# Editing a minibinder against a PurM-like domain

The target is a PurM-like N-terminal domain-containing protein from Bilateria, possibly just one domain of it. The site is a largely helical surface with adjoining loops, and the binder has 64 residues.

Target sequence: MPRIGIGMDSCVIPLRHGGLSLVQTTDFFYPLVDDPYMMGRIACANVLSDLYAMGITECDNMLMLLSVSQRMTEKERDKVVPLMIRGFKDAAEEGGTSVTGGQTVVNPWIIIGGVATVVCQPNEFIM

Starting binder: MRVFVKEHRIYGKLFRIEIFDEGDSYTVRAINVETGEVRSRSFPKTTPGLIRTMFIFVLEVAKQ

This is the structural model for those sequences.
């Protein structure tokens, strides 16, 4: 079946079985605030908002993607990273879902993002 | 303090969604970019399913 969602905030892929569709989005953001916990919360809300904009208020899982600055010491990362992850996880729960995976890498700057995924009926999203 | 800003097209309408941290609550502002109409609502931070609930309000506004 063809992809649905050209010009949409998320991709839509009809599944082989059951007449269901997979809806998925991914995004990356620069932090708006200096608080690592709030950075995580805001990033998660941003990713979920792509599903919400399609009228989808359920999410089956999320993955977190985190790039932390190579300028941070190991001690600094040990403090900051758990707070970012906790913020993202807490926001996912407030969105009715959970974080089931992710990846953290070291790069020149901080980027936070994720993937939100839901399997739903085709009549459960708007275009 | 504004902690979230994003534009989405919802029901064919372009909305700017802003969320403000008020301390014990968040205020969600849904702005129809094309008409200038603004709707807002505050949600205590103790609201069950807080983020989902806040965005359901945005969907309700966009539906009108």
């Amino acid at each position: 079946m063809p992809r649905i969602g050209i010009g949409m905030d998320s991709c839509v892929i009809p599944l082989r079985h059951g007449g269901l569709s997979l809806v998925q989005t991914t995004d990356f953001f620069y932090p708006l605030v200096d608080d690592p916990y709030m950075m995580g919360r805001i990033a998660c809300a941003n990713v979920l908002s792509d599903l919400y904009a399609m009228g989808i208020t359920e999410c089956d899982n999320m993955l977190m993607l985190l790039s932390v600055s190579q300028r941070m010491t190991e001690k600094e990362r040990d403090k900051v990273v758990p707070l970012m992850i906790r913020g993202f996880k807490d926001a996912a729960e407030e969105g009715g879902t959970s974080v089931t995976g992710g990846q953290t890498v070291v790069n020149p700057w901080i980027i936070i993002g994720g993937v939100a995924t839901v399997v739903c009926q085709p009549n459960e999203f708007i275009m | 303090m504004r902690v979230f800003v994003k534009e989405h097209r919802i029901y064919g309408k372009l909305f700017r969604i802003e969320i403000f941290d008020e301390g014990d609550s968040y205020t969600v502002r849904a702005i129809n970019v094309e008409t200038g109409e603004v709707r807002s609502r505050s949600f205590p931070k103790t609201t069950p399913g807080l983020i989902r609930t806040m965005f359901i309000f945005v969907l309700e506004v966009a539906k009108q």

At the start, the binder's first strand runs along the target's Met38 to Ala53 stretch, while its helix meets target Tyr52, the loop around Thr57 and the region around Glu94. All structures and changes in binding described here come from computation, not measurement.

## His8Tyr and Phe55Ser

His8Tyr with Phe55Ser ranks far lower than the start. Binder His8 hydrogen-bonds to target Ser49 and packs against Asp50 and Ala53, while binder Phe55 covers target Ser49 and Tyr52. The mutant cannot be placed reliably. Crowding from tyrosine or the loss of the phenyl ring could be responsible.

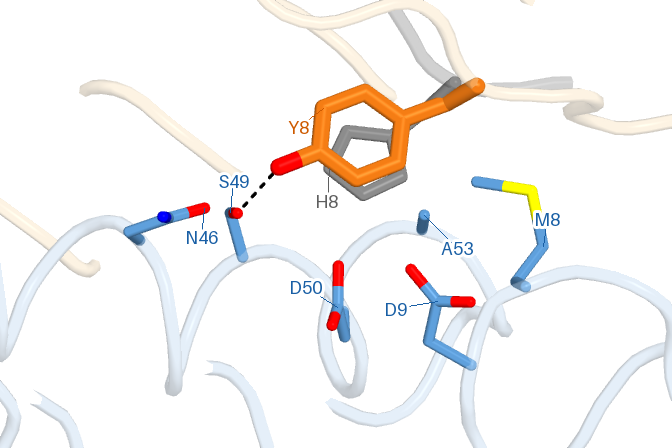
His8Tyr near target Ser49, Asp50 and Ala53, with the old side chain gray, the new one orange and target residues blue. The close-ups each come from a single predicted structure, whose polar contacts are dashed; the text counts only contacts that most of the models share.

## Ile10Leu and Ile56Phe

The predicted effect of Ile10Leu plus Ile56Phe is negative. The new side chains keep their respective target partners, Ala53 and Thr57. Elsewhere, binder Val3 loses target Met38, Ile51 loses its backbone hydrogen bond to target Glu94, and Arg52 stops packing on target Thr57, suggesting a shift in how the binder sits.

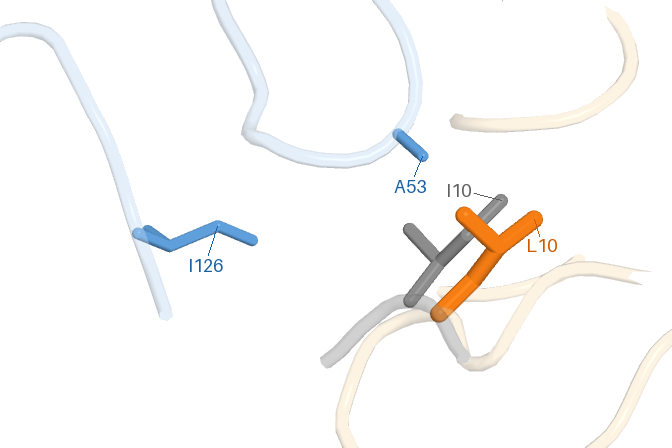
Ile10Leu beside target Ala53 and Ile126.

## Gly49Leu and Ile51Leu

Gly49Leu together with Ile51Leu gives a better predicted binder, which becomes the running best. In the binder's loop, glycine only grazes target Glu94, whereas leucine also brushes Glu93 and Gly96. Binder position 51 trades target Tyr52 for Ala45 while keeping Ala91 and Glu94. Leucine's branching may fit between these alanines better, though either edit could supply the gain.

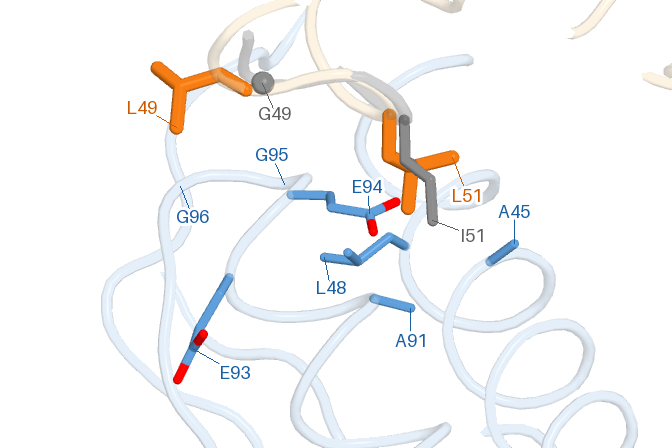
Ile51Leu and Gly49Leu with target Ala45, Ala91, Glu93, Glu94 and Gly96.

## Phe4Met, Lys6Glu and His8Arg

Combining Phe4Met, Lys6Glu and His8Arg is computed to be very unfavorable, and no dependable pose emerges. In the running best, binder Lys6 forms salt bridges with target Asp27 and Asp50 and hydrogen bonds with Ser49 and the Asn46 backbone. Glutamate would face like charges there, a plausible cause, but both other edits also alter interface residues.

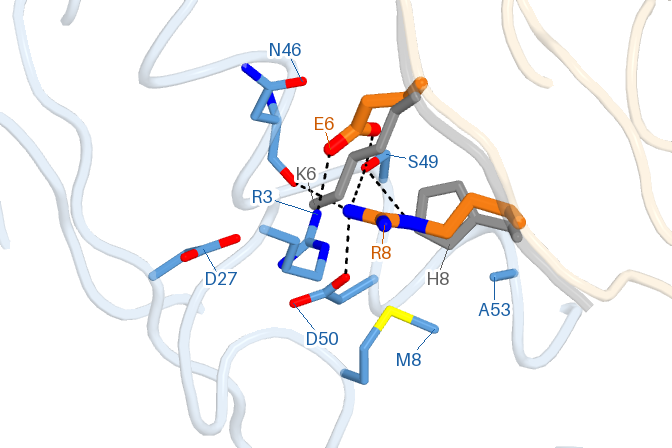
His8Arg and Lys6Glu near target Asp27, Asn46, Ser49 and Asp50.

## Phe4Ser

Phe4Ser alone is predicted to be severely harmful. The binder's phenyl ring rests on target Ala45 and Asn46, and with serine the binder has no well-defined placement. A small polar side chain presumably leaves too much of this helix face uncovered.

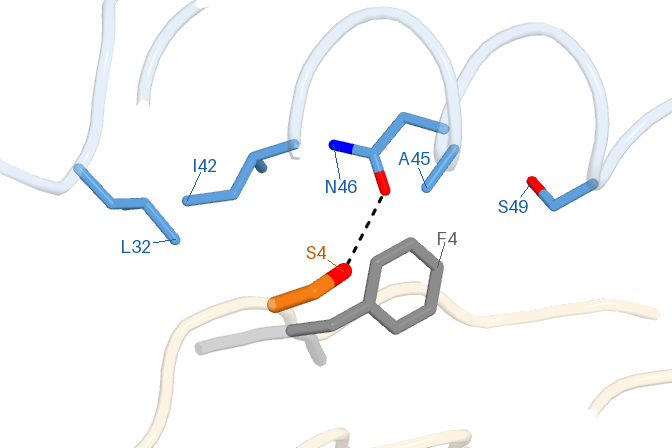
Phe4Ser facing target Ile42, Ala45 and Asn46.

## Phe4His, Lys6Asp and Leu50Tyr

The mutant carrying Phe4His, Lys6Asp and Leu50Tyr ranks far below the running best. Its position on the target is uncertain. Histidine makes the ring over target Ala45 more polar, aspartate brings negative charge toward target Asp27 and Asp50, and tyrosine adds bulk beside target Glu94. Their effects cannot be separated here.

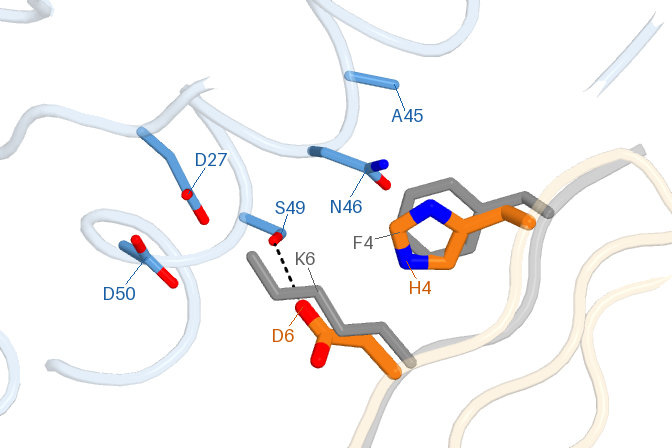
Lys6Asp and Phe4His near target Asp27, Ala45, Asn46 and Asp50.

## Lys6Arg and Leu51Arg

Lys6Arg with Leu51Arg makes a much poorer predicted binder. No trustworthy complex is modelled. Arginine keeps the charge at binder position 6, albeit with a different shape, but at 51 it introduces charge where leucine packs on target Ala45 and Ala91. That makes the second edit the likelier culprit.

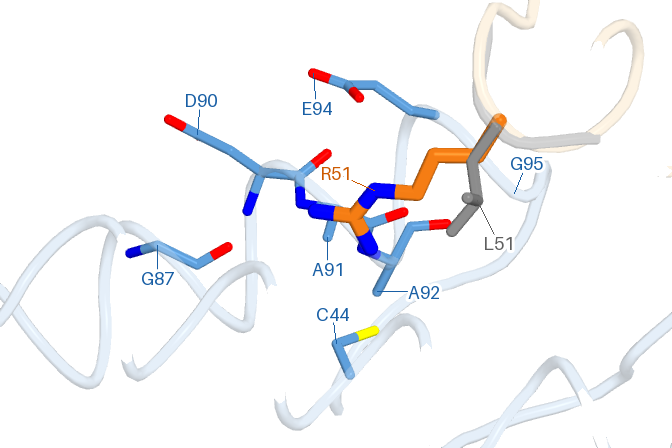
Leu51Arg near target Cys44, Ala91 and Glu94, with the mutant laid onto the earlier design's pose.

## Phe4Trp, Ile17Val and Ser25Val

Phe4Trp, Ile17Val and Ser25Val together rank lower. Binder Trp4 keeps target Ala45, reaches Ser49 and hydrogen-bonds to Asn46 instead of packing on it. Binder positions 17 and 25 make no consistent target contact before or after. These contacts do not explain the drop, which could arise within the binder's own fold.

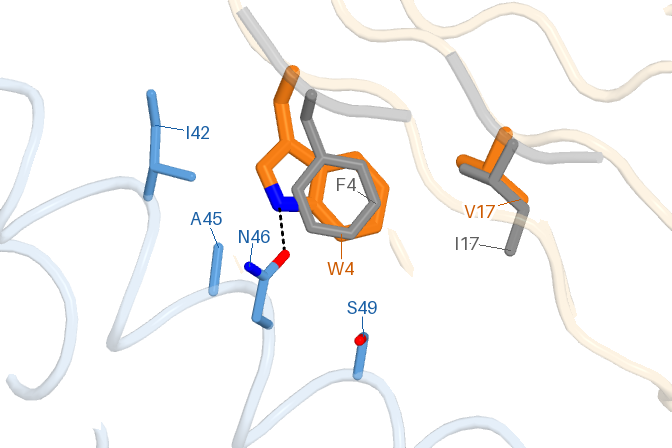
Phe4Trp and Ile17Val, shown with target Ala45, Asn46 and Ser49.

## Leu49Phe and Leu59Ala

For Leu49Phe plus Leu59Ala, the predicted effect is strongly negative. Binder Leu49 only skims the target around Glu94, while Leu59 lies against target Gly55. Glycine leaves backbone exposed for a neighbor to cover, and alanine may be too short for that, but the mutant's pose is too uncertain to tell.

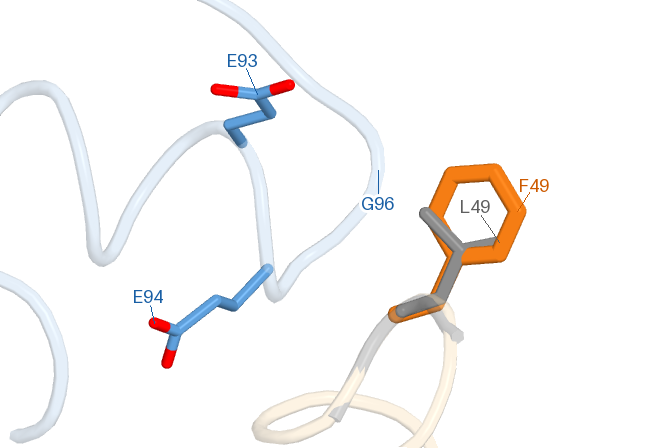
Leu49Phe beside target Glu93, Glu94 and Gly96.

## Val3Ala, His8Tyr and Leu59Val

With Val3Ala, His8Tyr and Leu59Val, the design ranks much lower. Again it lacks a reliable placement. The edits shorten the binder side chains touching target Met38 and Gly55 and put a larger ring by target Ser49. Tyr8 has now appeared in two large losses, though never alone.

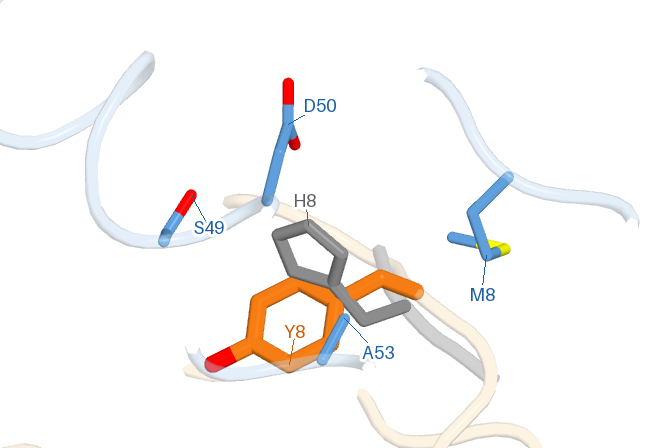
His8Tyr near target Met8, Ser49, Asp50 and Ala53.

## Val3Trp

Val3Trp is predicted to be helpful and becomes the running best. Valine packs on target Met38, whereas tryptophan spans Met38 and Ala45, and neighboring binder Phe4 gains contact with target Ser49. The broad indole ring probably helps by covering more of this nonpolar surface.

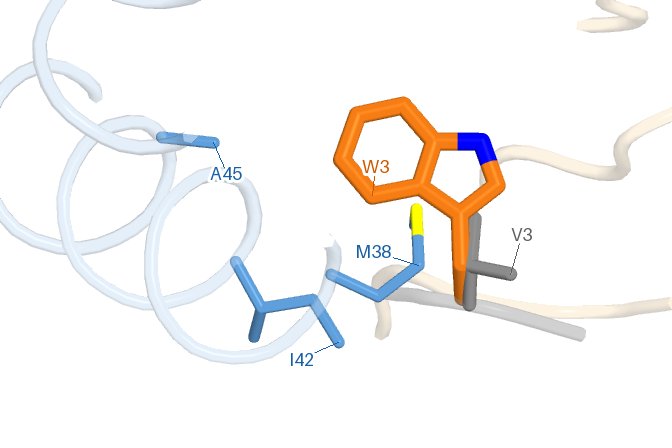
Val3Trp against target Met38, Ile42 and Ala45.

## Glu7His, Ala30Val and Ile56Lys

Glu7His, Ala30Val and Ile56Lys are predicted to be harmless as a set, ranking about level, and are not kept. Binder positions 7 and 30 have no lasting target contact. Lys56 packs on target Thr57 as isoleucine does, presumably through its hydrocarbon stem. Binder His8 gains a hydrogen bond to the target's Ser49 backbone, with no evident payoff.

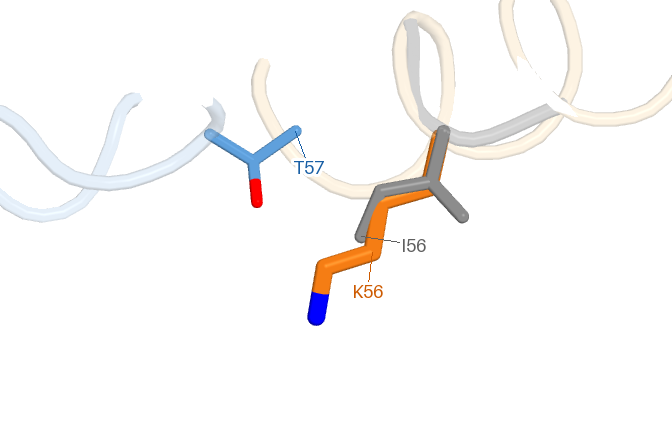
Ile56Lys beside target Thr57.

## Leu51Phe and Leu59Phe

Leu51Phe paired with Leu59Phe is computed to be highly unfavorable. The binder's leucines lie against target Ala45 and Glu94, and against Gly55, respectively. With both replaced, the model finds no convincing arrangement, perhaps because one or both rigid rings are too bulky.

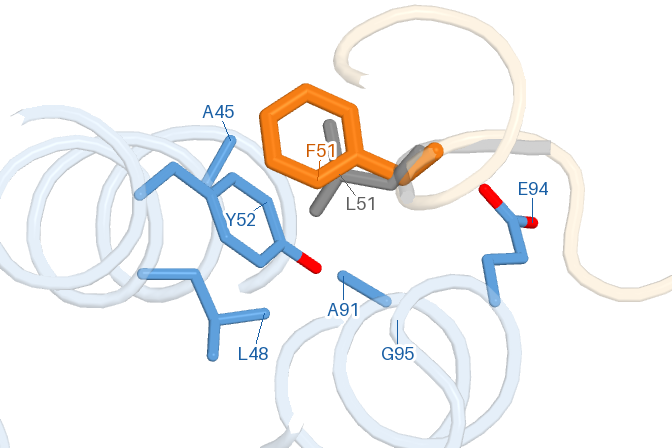
Leu51Phe among target Ala45, Leu48, Tyr52, Ala91 and Glu94.

## Arg52Lys and Ile56Met

Arg52Lys with Ile56Met leaves the ranking essentially unchanged, so the running best stands. Like arginine, binder Lys52 forms a salt bridge with target Glu58, packs on Thr57 and Gly95, and hydrogen-bonds to the Thr57 and Glu94 backbones. Binder Met56 still touches target Thr57. Either long, positive side chain seems to suit position 52.

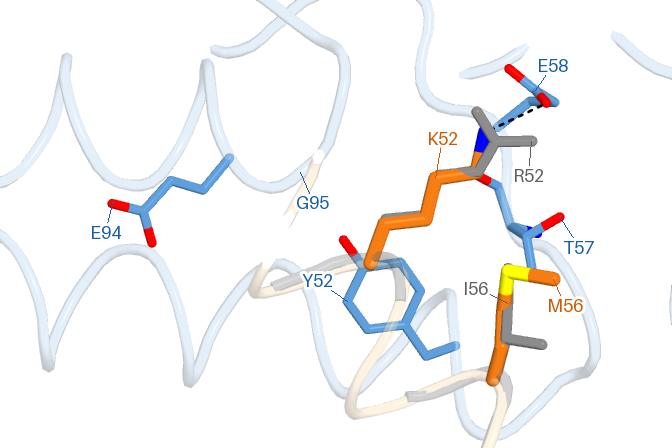
Arg52Lys and Ile56Met near target Thr57, Glu58, Glu94 and Gly95.

## His8Gln, Tyr26Gln and Ile56Lys

The mutant with His8Gln, Tyr26Gln and Ile56Lys ranks higher and takes over as the running best. Binder Gln8 keeps the hydrogen bond to target Ser49 and adds bonds to the Ser49 backbone and Asp50. Binder position 26 gives up its hydrogen bond to target Arg41, and Lys56 stays on target Thr57. Elsewhere, binder Leu49 settles onto target Gly96, while Phe4 loses target Ser49. Glutamine's flexible amide at position 8 is an appealing explanation, but no mutant isolates it.

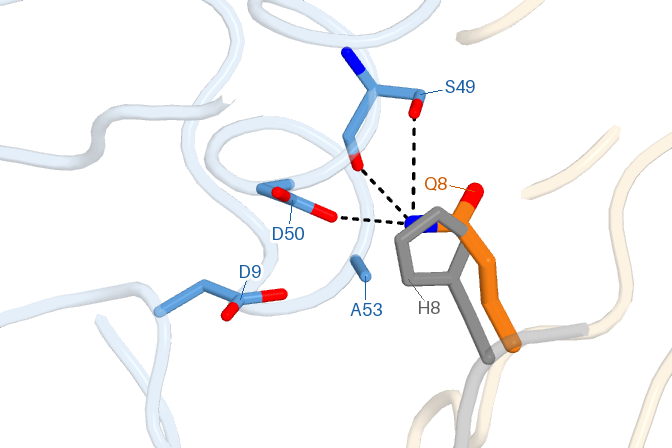
His8Gln with target Ser49, Asp50 and Ala53.

## Leu50Tyr

On its own, Leu50Tyr yields a poorer predicted binder. Tyrosine keeps the backbone hydrogen bond to target Glu94 and adds packing against that residue, so the contacts do not account for the loss.

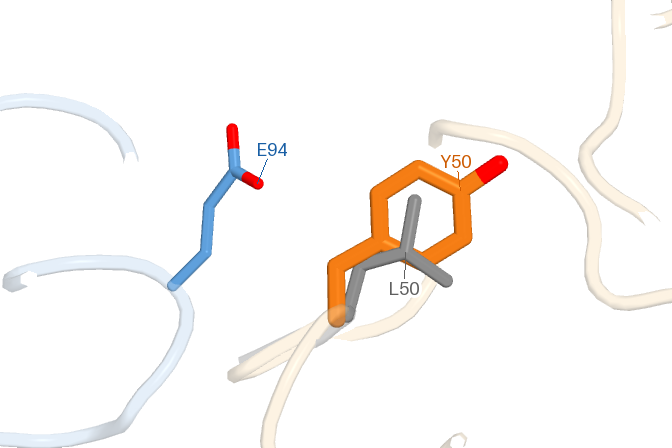
Leu50Tyr beside target Glu94.

## Trp3Met

Trp3Met is predicted to be harmful. Methionine retains target Met38 but loses Ala45, which valine also fails to reach. This supports the idea that tryptophan's breadth is what helps at binder position 3.

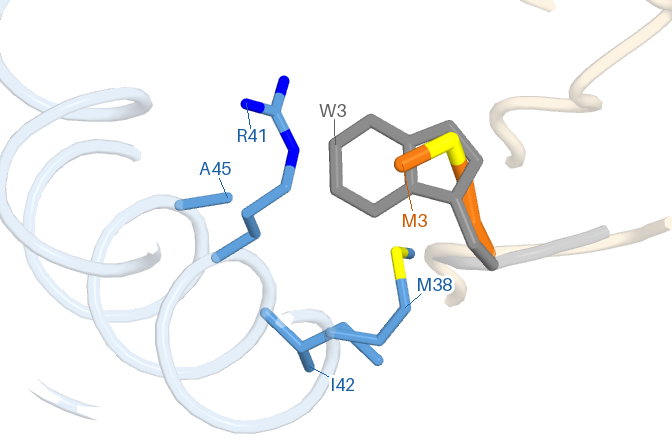
Trp3Met facing target Met38, Ile42 and Ala45.

## What this target wants from a binder

The overall best design carries Val3Trp, His8Gln, Tyr26Gln, Gly49Leu, Ile51Leu and Ile56Lys. It ranks far higher than the start, and its interface is predicted with confidence.

Final binder: MRWFVKEQRIYGKLFRIEIFDEGDSQTVRAINVETGEVRSRSFPKTTPLLLRTMFKFVLEVAKQ

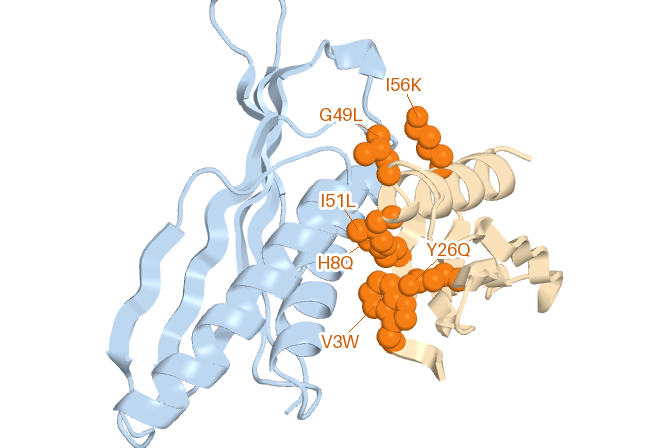
The final complex, with the target pale blue, the binder pale orange and side chains that differ from the start as orange spheres.

On the binder's strand, the predictions favor tryptophan at position 3, across target Met38 and Ala45, and phenylalanine at 4, over target Ala45 and Asn46. Both have support from single edits. Target Ser49 and Asp50 appear to want hydrogen-bond donors, supplied by binder Lys6 and Gln8, although Lys6 also ends up near the like charge of target Arg3.

Along the binder's helix and preceding loop, they favor leucines at 49, 50, 51 and 59, with Phe55 retained against target Tyr52 and a positive residue at 52 for target Glu58. The backbone at binder positions 50 to 52 hydrogen-bonds to target Glu94. Position 56 appears to accept isoleucine, methionine or lysine.

The clearest things to avoid, according to the predictions, are serine at binder position 4, a smaller side chain at 3 and tyrosine at 50. Acids at 6, tyrosine or arginine at 8, arginine or phenylalanine at 51, and replacements of Phe55 or Leu59 also look risky, though that evidence comes only from combined edits.